Engineer: The target is an N-acetyltransferase from an unclassified Streptomyces, possibly just one domain of it.

Target sequence: MPELQRLRPDHAPALLAFERENRAYFAASVPDRGDDYFTHFDALHAERLAEQAEGVCHFHLLVDPEGEILGRFNLVDVEDGAADLGFRMAEKATKRGLATTAVRRLCTLAATEYGLTALHASAALDNTASRTVLTRTGFAPTGEEVWLSDRPGLRYVLDIARRS

Starting design, a 77-residue minibinder: MLSDEELYRYARRMSRRLRRNGIEVELIAIVLEERPGGTKEYTVYFRASNGEIYDFEIIELPNGRLKYRFNFDIPFD

Co-folded model of the target and the binder:
Amino acid sequence: MPELQRLRPDHAPALLAFERENRAYFAASVPDRGDDYFTHFDALHAERLAEQAEGVCHFHLLVDPEGEILGRFNLVDVEDGAADLGFRMAEKATKRGLATTAVRRLCTLAATEYGLTALHASAALDNTASRTVLTRTGFAPTGEEVWLSDRPGLRYVLDIARRS
Amino acid sequence: MLSDEELYRYARRMSRRLRRNGIEVELIAIVLEERPGGTKEYTVYFRASNGEIYDFEIIELPNGRLKYRFNFDIPFD
Repeated sequence: MPELQRLRPDHAPALLAFERENRAYFAASVPDRGDDYFTHFDALHAERLAEQAEGVCHFHLLVDPEGEILGRFNLVDVEDGAADLGFRMAEKATKRGLATTAVRRLCTLAATEYGLTALHASAALDNTASRTVLTRTGFAPTGEEVWLSDRPGLRYVLDIARRS
Repeated sequence: MLSDEELYRYARRMSRRLRRNGIEVELIAIVLEERPGGTKEYTVYFRASNGEIYDFEIIELPNGRLKYRFNFDIPFD
């Protein structure tokens, strides 16, 4: 069973490989990261770990038993008890219900371990896979619109206030 | 109407997202433009390390609803 792991320093080689191997796949549905991301990867990885240690962000990887990264599941820009959810799956790991399961687990972590009360997300209208995951995990459209370059999208919100 | 504090908050969030993708930026201006009919358009300008000027817009409709528009690609963060 794949495991949701908090980001660590030793994830760097596998995470770089994940982003390189799936670069073309991701670029078909979201803007490409650009060469600067890959050129500065080690420094960016260290910055993410520092942001996580400060509680500004919480980064997670879905990792199979052989150590391969299947997806990324991030809570970014923690502010006023809320954060933005971002996630993406390796092409080979799509269409298996893994993203929905991982997001549900992350919502629980956000409420119980990170003390958050709400999560936000954005998804392009044509990103049916991401919108399906958001809907299945309880996110609802807020009515706010977002355009990333020429791609229209919607904002989503989930109330995750403590359950007990 | 968005306050200066809210606009700087959006600017800081966006600059962090660009930096997470390897693009260093410096905020250079925020410009308010009111359109006929009551729509307000706030444009935030950044100078990027690759030499480009990036901007994004927050569009406040007369009913108070917000729309966000970016003239650059902000991929996964």

How does the binder sit?

Analyst: All structures and binding effects here are computed predictions, with nothing measured. Arginines along the binder's first helix form salt bridges with target E51, D77, E79 and D84. Its fourth strand pairs, backbone to backbone, with the target's E145 to S149 stretch, and its tail lies against target P31, R33 and G86.

Engineer: What does L61M/F70Y do? Binder L61 has no stable target contact, while F70 rests on target V146 and L148 and pairs with W147 and S149.

Analyst: This candidate is a better predicted binder and becomes the running best. M61 stays clear of the target, and Y70 keeps the packing and the W147 pairing, though not the bond to S149. These contacts don't explain the gain, and neither substitution can be credited alone.

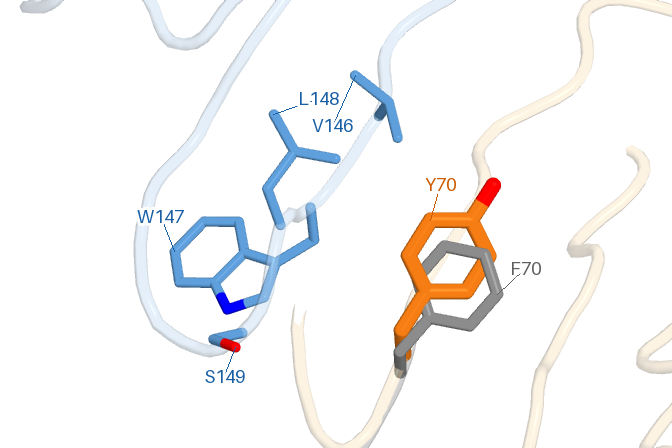
Binder F70Y beside target V146, W147, L148 and S149, with the old side chain gray, the new one orange and target residues blue. Here and below, any dashes link polar atoms that lie close in one sampled model; the description keeps to bonds found in a majority of the models.

Engineer: And R16I/G22Y? Binder R16 forms a salt bridge with target D77, and G22 grazes target D36, H40 and L44.

Analyst: It scores below the running best. I16 only brushes target E51 and D77, Y22 hardly reaches target R33, and binder R9 loses its bridge to target E79. Giving up charge pairing for little new packing is a plausible cause.

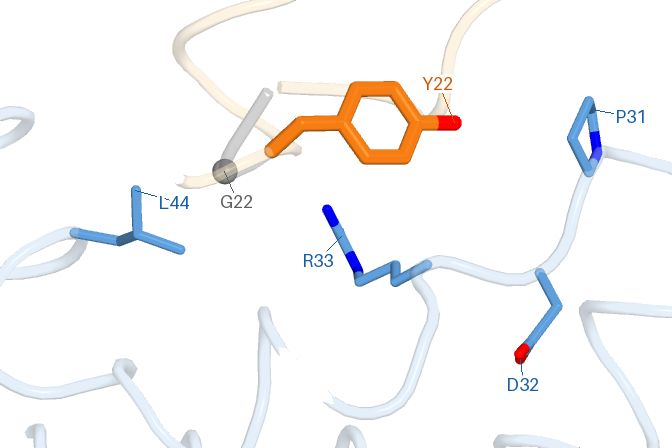
Binder G22Y with target P31, D32, R33 and L44.

Engineer: Binder D73 sits against target P31 and L148, with a backbone hydrogen bond to S149. What about D73Q?

Analyst: Predicted binding is about the same, so the running best stays. Q73 makes the same contacts, which suggests they don't require a negative charge.

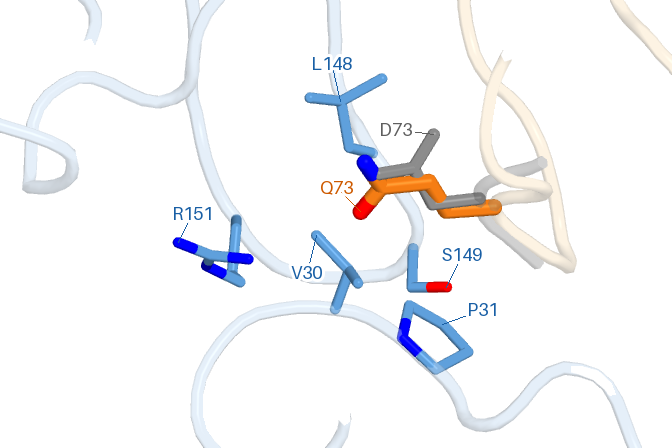
Binder D73Q with target V30, P31, L148, S149 and R151.

Engineer: How about R13E/N71Y? Binder R13 leans on target D77 and bridges to E79, while N71 just skims target S149.

Analyst: That is a far poorer predicted binder, and the pose shifts. E13 lies near target D77 and D84, Y71 only grazes target P31 and D32, and binder R17 loses its bridge to target D77. Repulsion from this acidic patch is the likely problem, though the tyrosine may contribute.

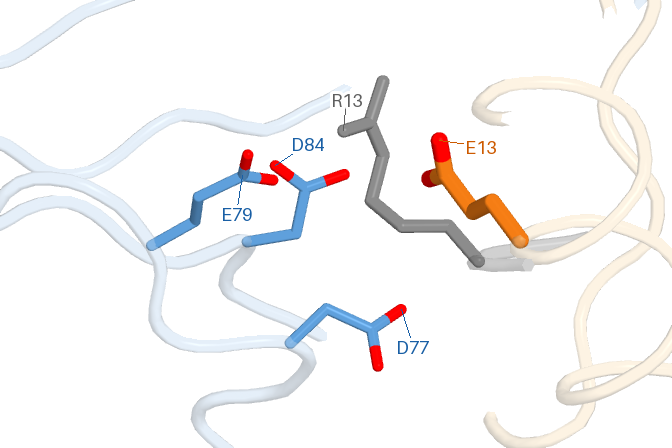
Binder R13E with target D77, E79 and D84.

Engineer: Take R19W/N21S. Binder R19 lightly touches target L44, and N21 hydrogen-bonds to target R33.

Analyst: The pair is expected to reduce affinity sharply. W19 makes only glancing contact with target E47, and S21 holds nothing steadily. Serine may be too short to reach R33, and the large tryptophan finds little to pack against, but their effects can't be separated.

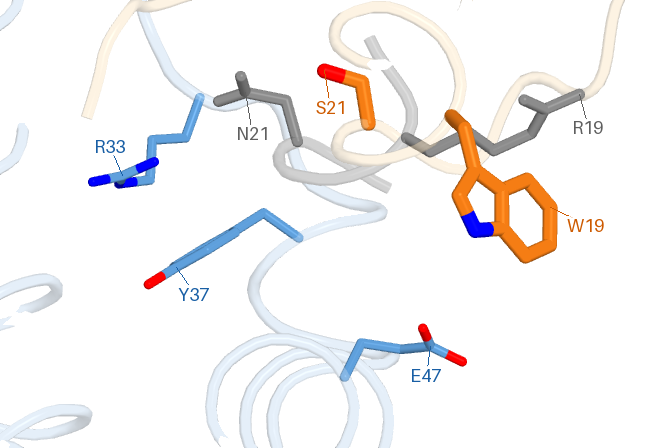
Binder N21S and R19W with target R33, Y37 and E47.

Engineer: What of N21D/F76L? Binder N21 has that bond to target R33, and F76 lies on target V76, D84 and G86.

Analyst: It scores about level with the running best and isn't kept. D21 forms a salt bridge with R33, while L76 retains the packing and adds a backbone hydrogen bond to target N74. Either both substitutions matter little or their effects cancel.

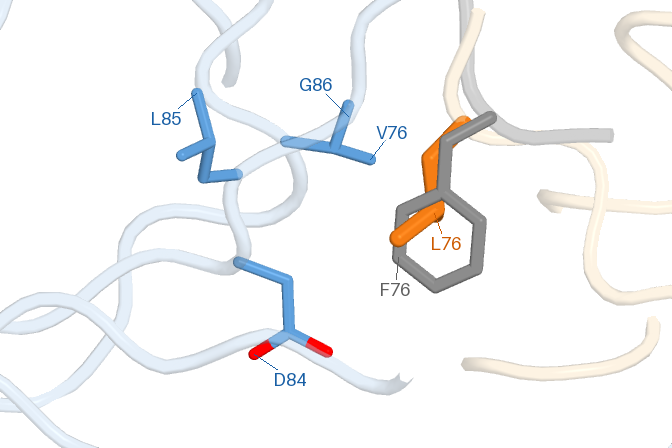
Binder F76L with target V76, D84, L85 and G86.

Engineer: And V44F/Y70F? Binder V44 has no lasting target contact, and Y70 rests on target V146 and L148 while pairing with W147.

Analyst: Expected affinity is essentially unchanged, and the running best stands. F44 also lacks steady contact, while F70 packs as before and regains the backbone bond to target S149. Either aromatic ring seems to serve, with no clear role for the hydroxyl.

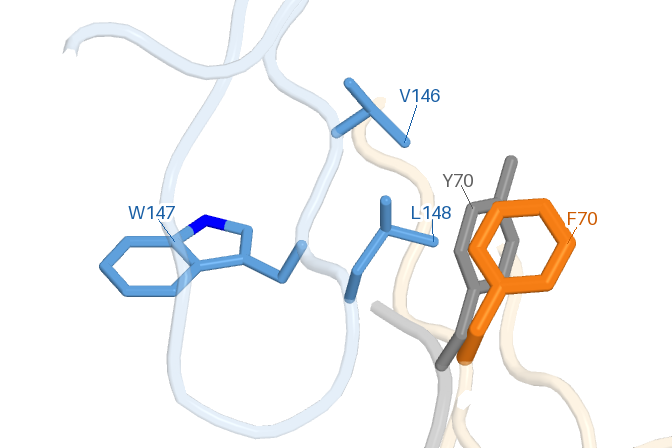
Binder Y70F with target V146, W147 and L148.

Engineer: What about F76L alone, replacing the binder ring on target V76, D84 and G86?

Analyst: It is expected to enhance affinity and is carried forward. L76 touches the same residues, while binder P75 gains packing on target R88 and N71 a backbone bond to target S149. Binder D77 trades its salt bridge with target R33 for a backbone hydrogen bond. The smaller leucine may let the tail settle better. It also appears that N21D offsets this benefit when the two are combined.

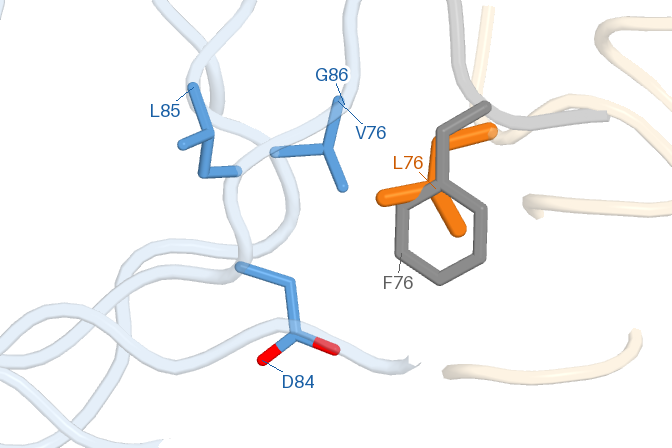
Binder F76L against target V76, D84, L85 and G86.

Engineer: Consider D73N/L76P. Binder D73 now touches target V30, P31 and L148, bonds to S149 and bridges to R151. L76 lies on target V76, D84 and G86.

Analyst: The result is a poorer predicted binder. N73 loses the R151 bridge and the V30 contact. P76 keeps the packing and adds target L85, but binder P75 comes away from target R33 and R88. Since D73Q is tolerated in an earlier design, I suspect proline's rigid backbone more than the lost charge, though neither is isolated.

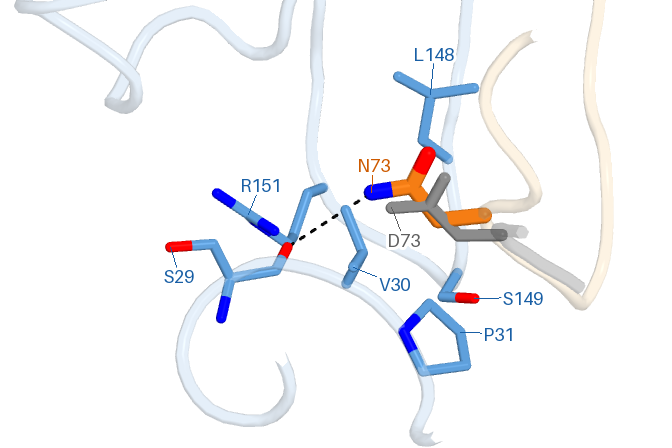
Binder D73N with target S29, V30, P31, L148, S149 and R151.

Engineer: How does R16Q/R20K fare? Both binder arginines bridge to target D77. R20 also bridges to target E51 and lies against R48, despite their like charges.

Analyst: It scores far below the running best. No reliable binding pose emerges, so there are no new contacts to interpret. Glutamine removes a charge, and lysine lacks arginine's broad, flat hydrogen-bonding group, so the hold on the acidic patch may be weakened.

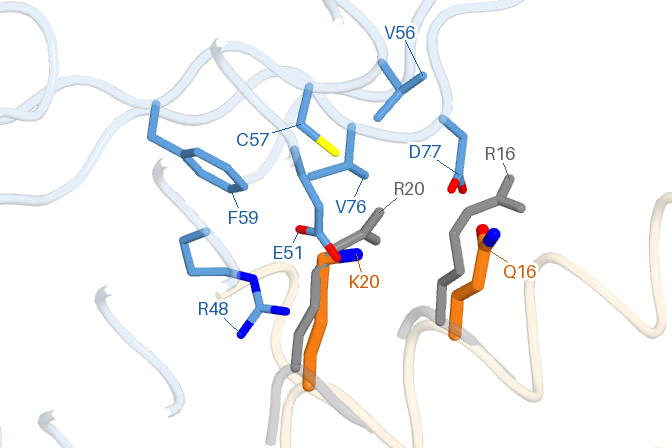
Binder R20K and R16Q with target R48, E51, V56, C57, F59, V76 and D77.

Engineer: What happens with R65L/L66K? Binder R65 hydrogen-bonds to the backbone of target G143, and L66 only brushes target E144 and E145.

Analyst: This candidate scores above the running best and replaces it. L65 packs against target E144, and K66 makes a backbone hydrogen bond to that residue. Further away, binder L76 bonds to target N74, and binder D77 returns to a salt bridge with target R33. The pair may seat the start of the strand more snugly, although lysine itself forms no salt bridge.

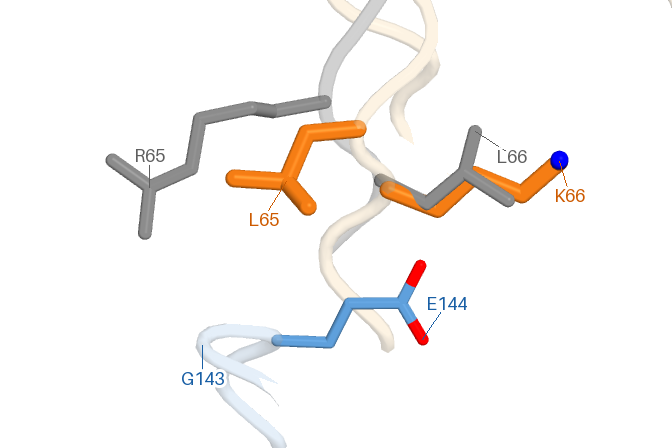
Binder R65L and L66K with target G143 and E144.

Engineer: And G22A/E41K? Binder G22 skims target D36, Y37 and L44, and E41 has no stable target contact.

Analyst: Together they are expected to enhance affinity, giving a new running best. A22 packs on target D36 and Y37, while K41 still makes no steady contact. A methyl group plausibly fills a small gap that the earlier tyrosine may be too large for. The charge reversal at binder position 41 could also contribute.

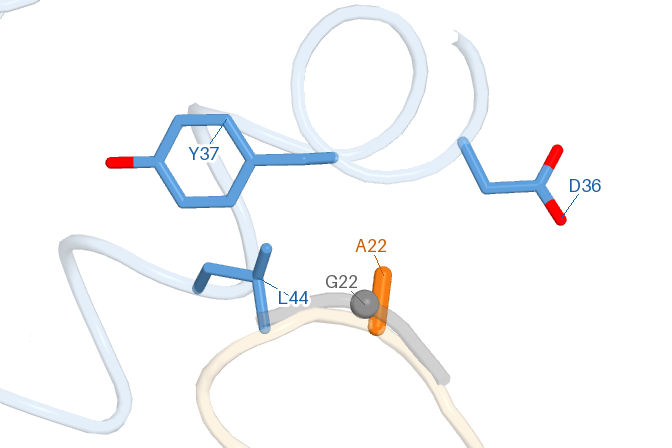
Binder G22A with target D36, Y37 and L44.

Engineer: What about R20H/Y70E? Binder R20 lies on target R48 and bridges to E51 and D77. Y70 covers target V146 and L148 and pairs with W147 and S149.

Analyst: It is a much poorer predicted binder. H20 touches and hydrogen-bonds to target R48 and E51, but both salt bridges are gone. E70 keeps the backbone pairing and loses the hydrophobic packing. Either loss could be costly, and hydrogen bonds alone don't seem to compensate.

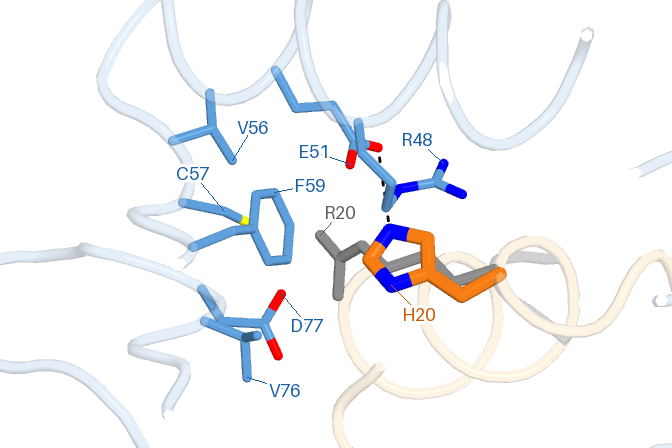
Binder R20H with target R48, E51, V56, C57, F59, V76 and D77.

Engineer: Take Y68F/I74A. Binder Y68 sits on target E144, V146 and R155 and pairs with E145 and W147. I74 has no consistent target contact.

Analyst: That scores below the running best. F68 keeps everything except the E144 contact, A74 barely reaches target V30, and binder R17 loses its bridges to target D77 and D84. The hydroxyl may suit its polar surroundings, or isoleucine may support the tail. Neither local change readily explains the loss at R17.

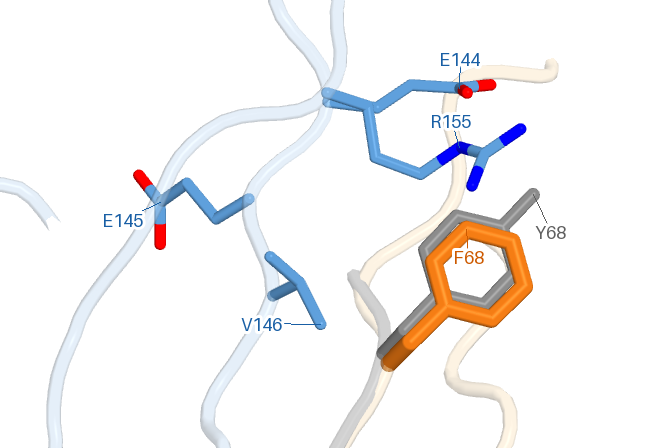
Binder Y68F with target E144, E145, V146 and R155.

Engineer: How about K66L/L76F? Binder K66 has its backbone bond to target E144. L76 bonds to target N74 and rests on V76, D84 and G86.

Analyst: Expect a large reduction in predicted affinity. L66 pairs with target E145 instead, while F76 leaves its site and merely grazes target R33 and R88. Binder A22 also slips off target Y37. The displaced tail fits the earlier preference for leucine, though K66L may share responsibility.

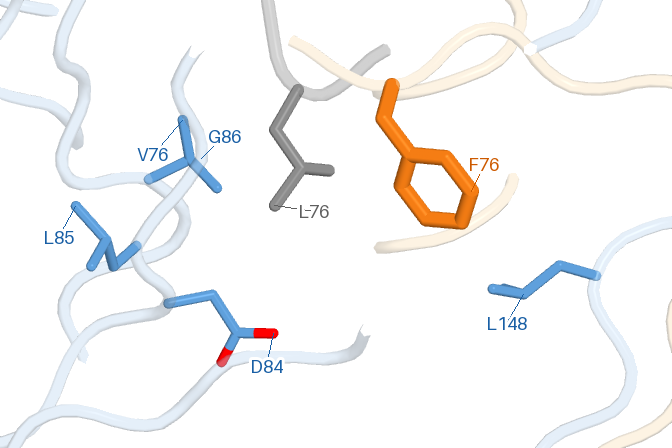
Binder L76F with target V76, D84, L85, G86 and L148.

Engineer: And I74V/L76F? Binder I74 lacks steady contact, while L76 holds target N74, V76, D84 and G86.

Analyst: This is a poorer predicted binder than the running best. V74 only brushes target V30. F76 stays packed and adds target L85, but loses the N74 bond, and binder R17 loses its bridge to target D77 and its packing on D84. The ring may crowd the site, although valine's share is unknown.

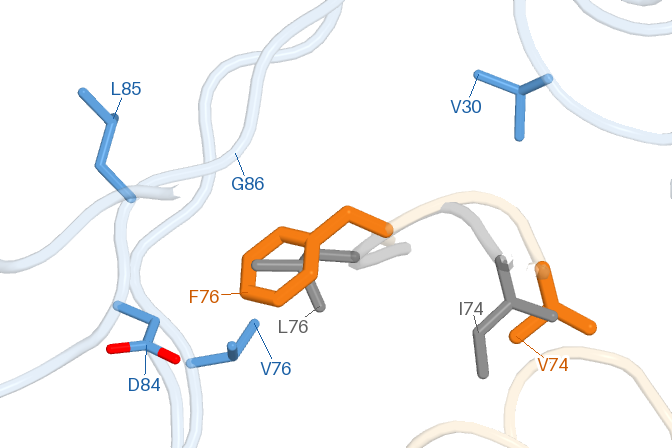
Binder L76F and I74V with target V30, V76, D84, L85 and G86.

Engineer: Which design is best overall?

Analyst: The one carrying G22A/E41K/L61M/R65L/L66K/F70Y/F76L. It is a far better predicted binder than the start, with a confidently modelled interface.

Final sequence: MLSDEELYRYARRMSRRLRRNAIEVELIAIVLEERPGGTKKYTVYFRASNGEIYDFEIIEMPNGLKKYRYNFDIPLD

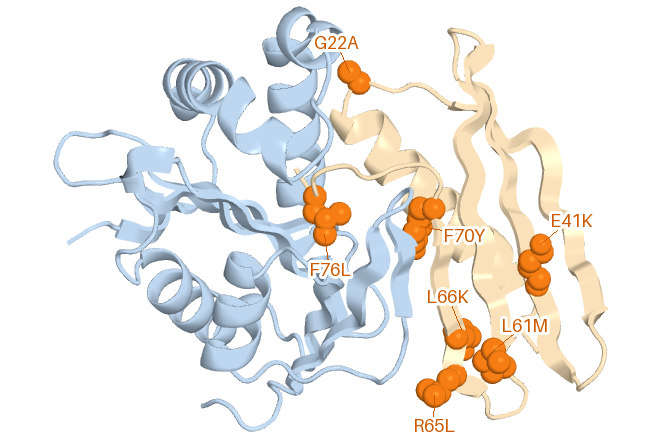
The whole final complex, with the target pale blue, the binder pale orange and side chains that differ from the start as orange spheres.

Engineer: So what does this target want from a binder?

Analyst: The predictions favor arginines at binder positions 9, 13, 16, 17 and 20, facing target E51, D77, E79 and D84. Next to them, they favor asparagine at 21 for target R33 and a small alanine at 22 against target D36 and Y37.

Along the binder strand, they favor backbone pairing with target E145 to S149, supported by L65 and K66 at target E144, tyrosine at 68, and an aromatic ring at 70 over target V146 and L148. In the tail, they favor leucine at 76 on target V76, D84 and G86, with binder P75 packing nearby and binder D77 bridging to target R33 and R72. Binder position 73 appears more tolerant.

The things to avoid, judged mostly from paired substitutions, are replacing the helix arginines at 13, 16 or 20, adding bulk at 19 or 22, putting an acid at 70, shrinking I74, and placing proline or phenylalanine at 76.